Mutating a nanobody against glutamine amidotransferase Rv2859c

The target was the glutamine amidotransferase Rv2859c from Peptoniphilus, possibly a single domain of the protein. The binding site spanned several helices and neighbouring loops, with a mix of hydrophobic and charged side chains.

Target sequence: MKPIIGISVNSLRDISQNDVGQIGVEGQDWQLIAADYIRAVERNGGIPILIPNIKTIEDMRTVLDKIDGLLLSGGHDVNPRTYNERNSGKAGKFDNLRDHEEIFMTEYALEKDIPFLGICRGLQILNVTLGGSIHQDLPSAGFPAHSMSNSLRNEPSHELKVLEDTPLFDIFKREEIWTNSYHHQGINELGKGLKKAALSEEGLVEAVYLDDKKFALAVQWHPEMMYDDKEMNMIFEKFIDACK

Starting nanobody: EVQLLESGGGLVQPGGSLRLSCAASGRPLSDYIVGWFRQAPGKGREFVATIRGFAITTYYGDSVKGRFTISRDNSKNTAYLQMNSLRAEDTAVYYCAADEYFPDDFSDEDEWEYWGQGTQVTVSS

Here is the predicted structure of the unmutated complex.
């Protein structure tokens, strides 16, 4: 039986019909996700389901007891209050409810050893859940820009170093890879127990993992968008194989 | 319905320590976020600390960060607040709070449904 993969969603409020293809009513709230996540799960042998905003901790736990793997998707910036910092004024939009829901989802998945894959925001949520912190604005912290729209979303735009003896090295089998990049924040202090799997040229952590779980990996780039890259798909394949 | 009972308050000298307990009954605390608030004389309730999930993620108010530690023991259905390096301005009634909903703003007392009756902490030389 194929594993069921729960995928976290974005919440968008008061959205114009023009922004959603002329469906619904003007100003309606939406919960949605880019189809790239769904397709990445499906083509790599999982059954995708979307985990909507769920009001109570008890009901969210009930949902998490029924999935075989958890995929945290990208989205809004993580509120600095979640890692005990003040807002610098450089962060983008927050989604406080999503922050708190996903921190709980992450805590629960790690405790129950539910395979976990975090993408972009999902890496940041994993990090703060484990007590780490985020550079609220990479340029302000002295890093070059990491929001790169120089190429198509499925094409790479920057180089990363993959660290040896990590799950990513088992996939790529080399120290140099090229990825897309669509983020203005990044990991500052690592959360407890996290190990680095990939770094940018200037030393920014771009991937992390936990080696005491069946599978817990998170990446700062968007492998789901790189749908025609065999090795990027292997990230999902390994995740889904761990859910079996 | 969860019911909360605080204990461990008392009189302590500046620089001293106290450990507050919040015993829950009626429902398992694992279904709730848990927090501590405090209310000094003539002031509103101030957020102190919260812990959620399975005791991994904690948050603290700015005035207590580095000095106070929140924890929980789900097997005993109890949450704790370890208060170190106490100061006169820490004098307050301390309240345990719990809520079954994911918060929008955990520092907003109006987002917490269940409250204990409070325990007095007095820091005096």
């Amino acid at each position: 039986m194929k594993p069921i993969i729960g995928i976290s969603v974005n919440s968008l409020r008061d959205i114009s019909q023009n922004d959603v293809g002329q469906i619904g009513v003007e100003g309606q709230d939406w919960q949605l996700i880019a189809a790239d996540y769904i397709r990445a799960v499906e083509r790599n042998g999982g059954i995708p389901i979307l985990i909507p905003n769920i009001k109570t901790i008890e009901d969210m736990r009930t949902v998490l007891d029924k999935i075989d793997g958890l995929l945290l998707s990208g989205g809004h910036d993580v509120n600095p209050r979640t890692y005990n910092e003040r807002n610098s004024g450089k962060a983008g939009k927050f989604d406080n409810l999503r922050d708190h829901e996903e921190i709980f989802m992450t805590e629960y998945a790690l405790e129950k050893d539910i395979p976990f894959l975090g993408i972009c925001r999902g890496l940041q949520i994993l990090n703060v859940t484990l007590g780490g912190s985020i550079h609220q604005d990479l340029p302000s912290a002295g890093f070059p820009a990491h929001s790169m729209s120089n190429s198509l979303r499925n094409e790479p735009s920057h180089e990363l170093k993959v660290l040896e003896d990590t799950p990513l090295f088992d996939i790529f089998k080399r120290e140099e890879i090229w990825t897309n990049s669509y983020h203005h924040q990044g990991i500052n202090e690592l959360g407890k127990g996290l190990k680095k799997a990939a770094l940018s040229e200037e030393g920014l952590v771009e991937a992390v993992y936990l080696d005491d779980k069946k599978f817990a990996l998170a990446v700062q780039w968007h492998p789901e968008m790189m749908y025609d890259d065999k090795e990027m798909n292997m990230i999902f394949e390994k995740f889904i194989d761990a859910c079996k | 319905e969860v019911q909360l009972l605080e204990s461990g308050g008392g009189l302590v000298q500046p620089g001293g320590s106290l450990r507050l307990s919040c015993a829950a009954s009626g429902r398992p605390l694992s279904d709730y976020i848990v927090g501590w608030f405090r209310q000094a004389p003539g002031k509103g309730r101030e957020f102190v600390a919260t812990i959620r999930g399975f005791a991994i993620t904690t948050y603290y108010g700015d005035s207590v960060k580095g000095r106070f530690t929140i924890s929980r023991d789900n097997s005993k259905n109890t949450a704790y607040l370890q208060m170190n390096s106490l100061r006169a301005e820490d004098t307050a009634v301390y309240y345990c709070a719990a809520d079954e909903y994911f918060p929008d703003d955990f520092s907003d007392e109006d987002e917490w449904e269940y409250w204990g009756q409070g325990t007095q902490v007095t820091v005096s030389s």

Residues are numbered sequentially along each chain, without an antibody numbering scheme. All structures and binding effects described here were computed, not measured.

Round 1. D31L replaced a CDR1 aspartate that formed a salt bridge with target R61 but lay against the like-charged target E58. The binder with D31L was predicted to match the running best, still the starting design, and was not kept. Leucine packed against E58 without the salt bridge, so the lost attraction and the relieved repulsion may have cancelled.

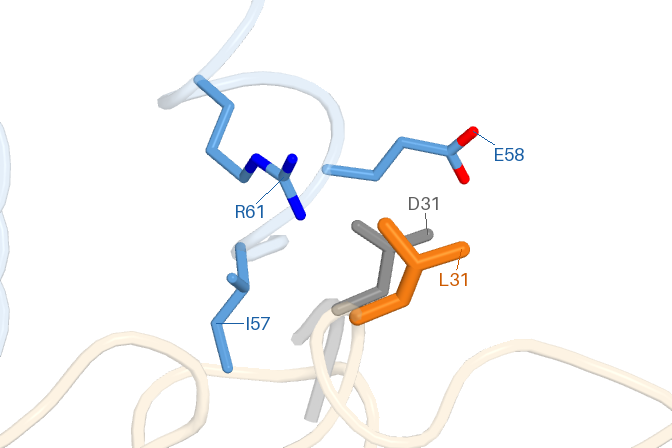
D31L near target I57, E58 and R61, with the old side chain gray, the new one orange and target residues blue. Here and below, any dashes link polar atoms that lie close in one sampled model; a bond that most other predictions lack is treated as absent in the text.

Round 2. Y101R changed a CDR3 tyrosine that rested on target K55 and T56. Grafting it onto the running best left the predicted grip unchanged, and it was set aside. Arginine only grazed those residues, suggesting that the ring's packing contributed little.

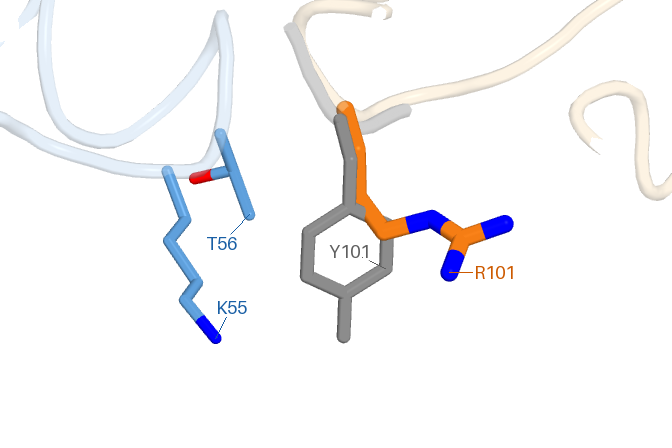
Y101R beside target K55 and T56.

Round 3. F102E and P103K were made together in CDR3. Binder F102 nestled among target K55, T56, I57, M60, H100, E101 and F104, with a backbone hydrogen bond to K55, while binder P103 leaned on H100. By the model's reckoning, this variant was a far weaker binder and was discarded. It had no reliable pose. A charge in that partly hydrophobic pocket was plausibly costly, though the two mutations could not be separated.

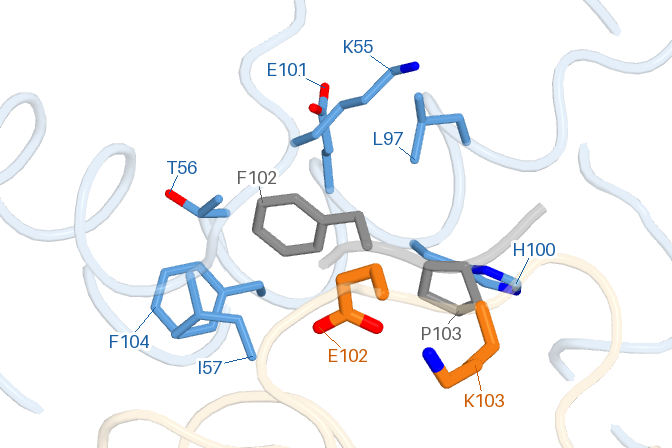
F102E and P103K with target K55, T56, I57, L97, H100, E101 and F104.

Round 4. F102Q exchanged the same pocket-filling ring for a neutral amide. Per the model, it probably lowered affinity sharply, and it was dropped. Again no dependable pose emerged. Changing this residue alone was enough, likely because a flexible polar chain could not replace the ring's hydrophobic packing.

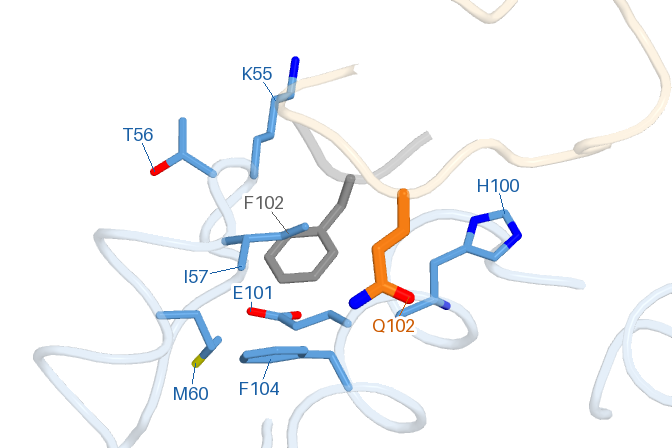
F102Q amid target K55, T56, I57, M60, H100, E101 and F104.

Round 5. D104Y replaced a CDR3 aspartate that hydrogen-bonded to target N96 and touched target L97. The binder with D104Y was expected to equal the running best and was not adopted. Tyrosine kept the L97 contact but lost the hydrogen bonds, which were apparently dispensable or offset by the ring's packing.

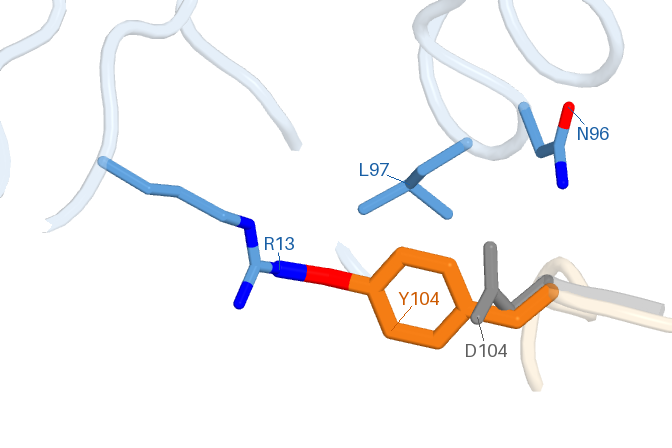
D104Y near target R13, N96 and L97.

Round 6. D31M and I33T altered two CDR1 residues, the aspartate beside target E58 and R61 and an isoleucine packed against target I57. Grafting them onto the running best loosened its predicted grip, so both were dropped. Methionine touched E58 without the salt bridge, threonine scarcely reached I57, and binder T57 lost its hydrogen bond to the target T129 backbone. Since D31L had been tolerated, I33T was the likelier cause, but it was never tested alone.

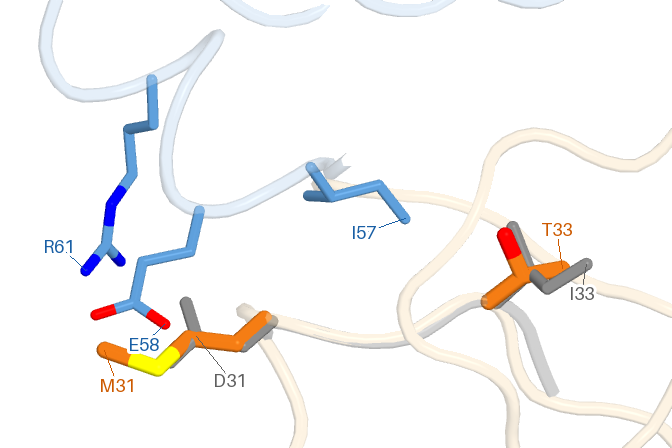
D31M and I33T facing target I57, E58 and R61.

Round 7. Y101Q returned to the binder tyrosine lying on target K55 and T56. By the model's reckoning, the variant was as good a binder as the running best, which stayed in place. Glutamine still packed against K55, while both it and binder F102 lost contact with T56. This position did not seem to need a ring.

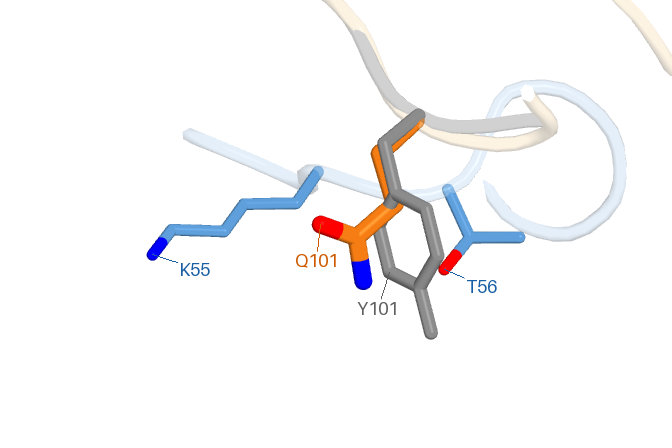
Y101Q beside target K55 and T56.

Round 8. S30F and F102P combined changes to a CDR1 serine that brushed target I57 and R61 and to the phenylalanine in the pocket. Per the model, the pair probably cut affinity severely, and it was discarded. The variant could not be placed with confidence. Proline lacks both the aromatic ring and a backbone NH, so it could plausibly neither fill the pocket nor preserve the bond to target K55. The share due to S30F remained unknown.

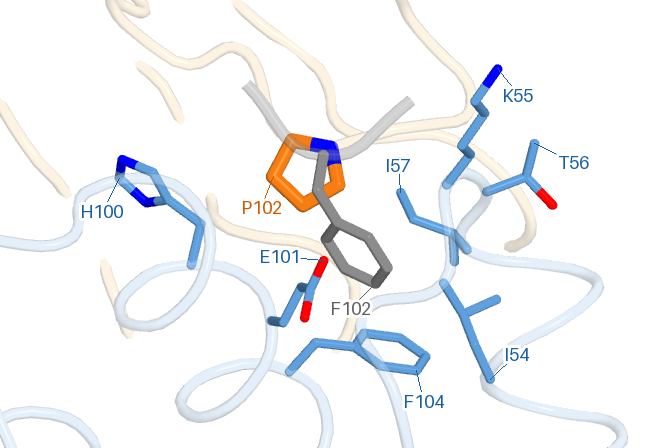
F102P laid onto the earlier design's pose, with target I54, K55, T56, I57, H100, E101 and F104.

Round 9. F102Y added a hydroxyl to the binder ring enclosed by target I57, M60, H100 and their neighbours. The binder with F102Y was predicted to underperform the running best and was dropped. Tyrosine touched only target I57, H100 and F104 and lost the backbone bond to K55, while binder P103 came off H100. The pocket seemed to have little room for an extra polar group.

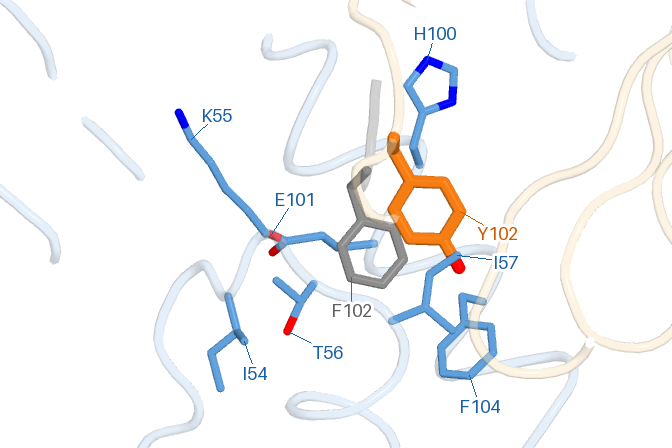
F102Y among target I54, K55, T56, I57, H100, E101 and F104.

Round 10. F102L put a smaller hydrophobic side chain in the same target pocket. This graft loosened the predicted grip and was not kept. Leucine held the backbone bond to target K55 and packed against I57, M60, H100 and E101, but no longer against K55, T56 or F104. Binder P103 traded its packing on H100 for a backbone hydrogen bond. Hydrophobicity was apparently insufficient without the ring's size and shape.

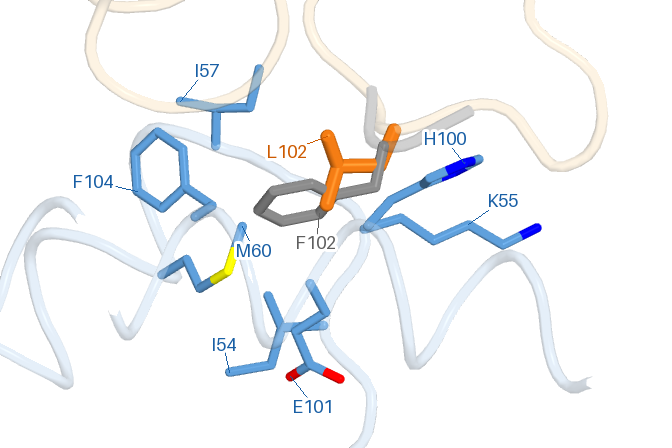
F102L among target I54, K55, I57, M60, H100, E101 and F104.

Round 11. T57R replaced a CDR2 threonine that packed against target I103 and hydrogen-bonded to target E107 and the T129 backbone. By the model's reckoning, the variant was a weaker binder, so threonine stayed. Arginine bonded to the backbones of target T82 and V128 and packed against I103 and T129, but kept only its backbone bond to E107. The added contacts perhaps could not repay the loss of threonine's short side-chain bond to E107.

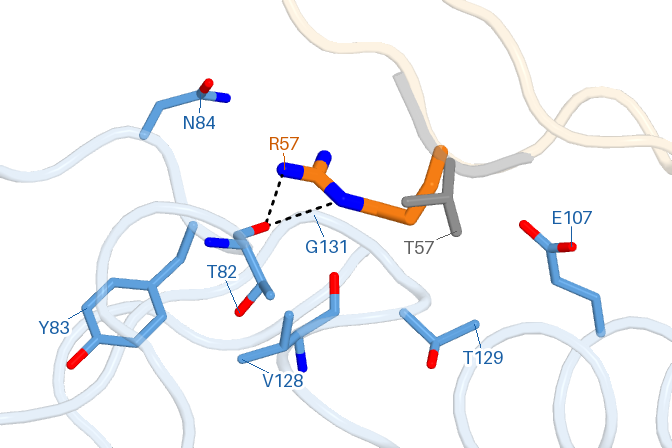
T57R with target T82, Y83, N84, E107, V128, T129 and G131.

Round 12. E100A and P103L changed a CDR3 glutamate whose backbone bonded to that of target I57 and the proline resting on target H100. Per the model, the pair probably did not alter affinity, and it was set aside. Alanine kept the backbone bond, leucine's backbone bonded to H100, and binder I56 gained a backbone bond to target E107. With these positions binding through the main chain, their side chains may have mattered little.

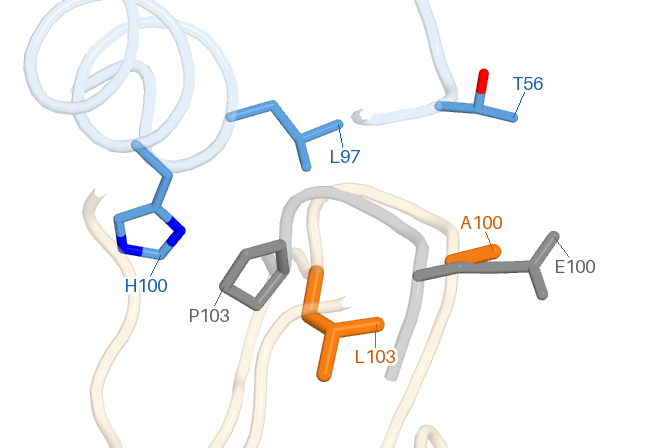
E100A and P103L near target T56, L97 and H100.

Round 13. Y101E placed an acid where the binder tyrosine lay on target K55 and T56. The binder with Y101E was predicted to outbind the running best and took its place. Glutamate packed against K55, binder F102 stopped doing so, and binder I56 gained a backbone bond to target E107. Since arginine and glutamine had made no difference, attraction to the lysine was a plausible reason, although no salt bridge appeared.

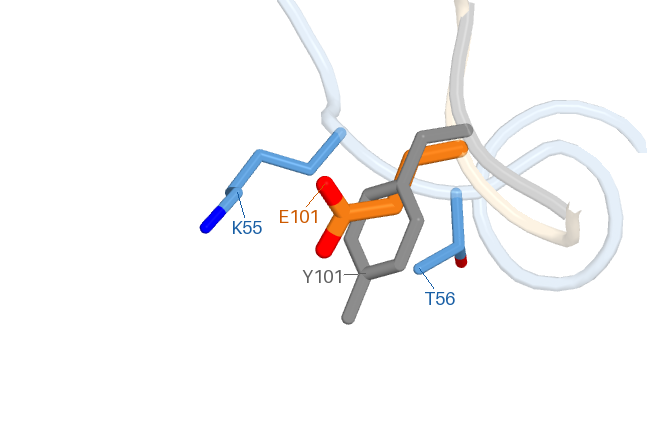
Y101E beside target K55 and T56.

Round 14. S30A and F102I were added to the Y101E design, in which binder S30 made a backbone bond to target R61 and F102 still filled the pocket. Grafting them on loosened the predicted grip, and neither was kept. Alanine only skimmed target I57 and R61. Isoleucine kept the K55 backbone bond and reached target L97 but missed T56, I57 and F104, while binder R52 and P103 lost contacts with target H100. Poor pocket filling would fit the F102L result, though S30A may have contributed.

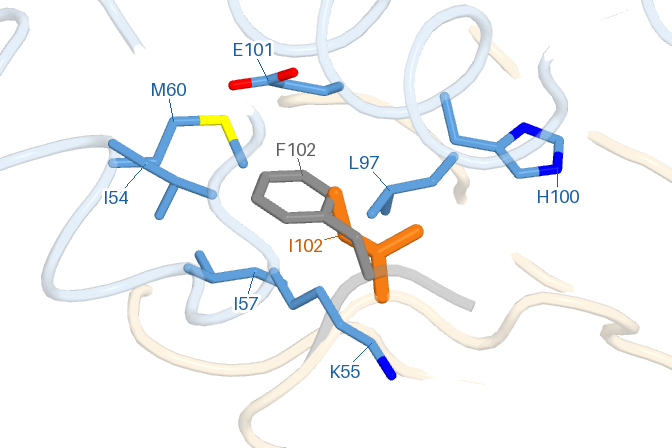
F102I among target I54, K55, I57, M60, L97, H100 and E101.

Round 15. R52N and P103L replaced a CDR2 arginine, which touched target T82, H100 and I103 and hydrogen-bonded to H100, and the proline also resting on H100. By the model's reckoning, the variant was a stronger binder, and both mutations were carried forward. Asparagine hardly reached target I103, leucine's backbone bonded to H100, and binder A55 and I56 lost backbone bonds to target E107. These contacts did not explain the gain. P103L had been neutral alongside E100A, which hinted at R52N without isolating it.

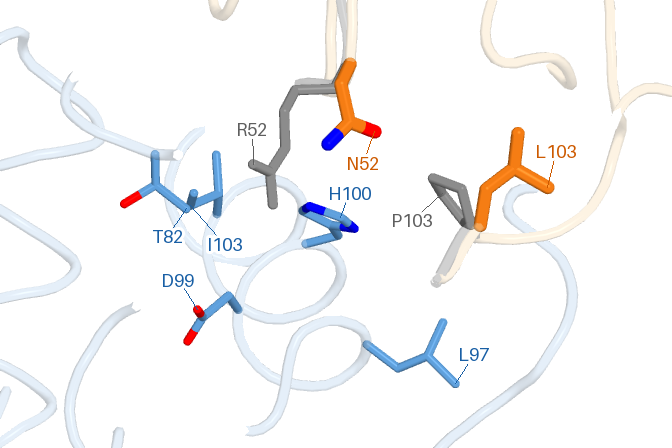
R52N and P103L with target T82, L97, D99, H100 and I103.

Round 16. G53P replaced a CDR2 glycine that made only glancing contact with target F104. Per the model, it probably boosted affinity, and it was kept. Proline packed against target I57 and F104, and binder N52 settled against target E107. The ring likely filled a hydrophobic gap and may also have stiffened the loop.

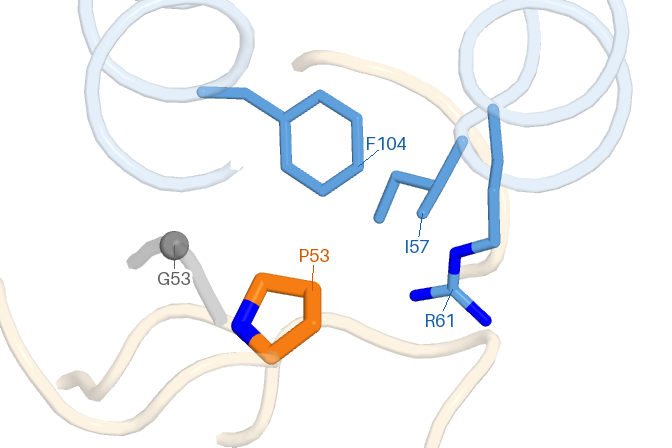
G53P near target I57, R61 and F104, with the earlier binder laid onto the variant's pose.

The best design overall carried R52N, G53P, Y101E and P103L. It was predicted to bind far better than the start, with a confidently modelled interface.

Final nanobody: EVQLLESGGGLVQPGGSLRLSCAASGRPLSDYIVGWFRQAPGKGREFVATINPFAITTYYGDSVKGRFTISRDNSKNTAYLQMNSLRAEDTAVYYCAADEEFLDDFSDEDEWEYWGQGTQVTVSS

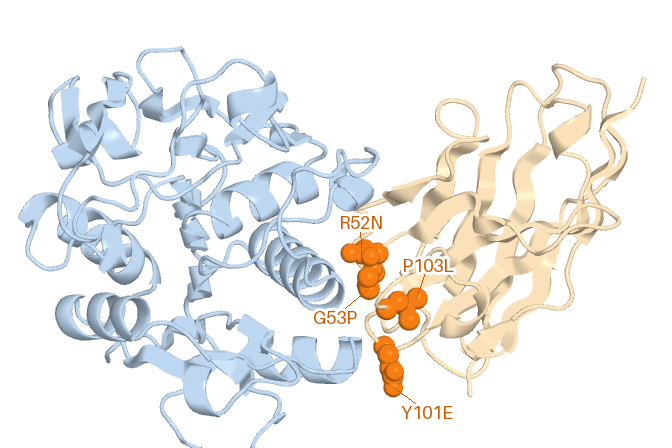
The final complex, with the target pale blue, the binder pale orange and side chains that differ from the start as orange spheres.

The predictions favored, above all, phenylalanine at binder position 102, in the pocket lined by target I57, M60, H100 and F104 and backbone-bonded to K55. Around it, they favored proline at binder 53 against target I57 and F104, glutamate at binder 101 beside target K55, and threonine at binder 57 bonded to target E107. Binder N52, also bonded to E107, and L103 were favored as a pair. Binder F54 packed against target F104, Y108 and E111, and binder D62 and D105 formed salt bridges with target R86 and R81, but none of these was varied. Binder positions 31 and 104 each tolerated a larger, uncharged side chain. The predictions argued against polar, aliphatic or hydroxyl-bearing replacements for binder F102, against arginine at binder 57 and, less certainly, against shrinking binder I33.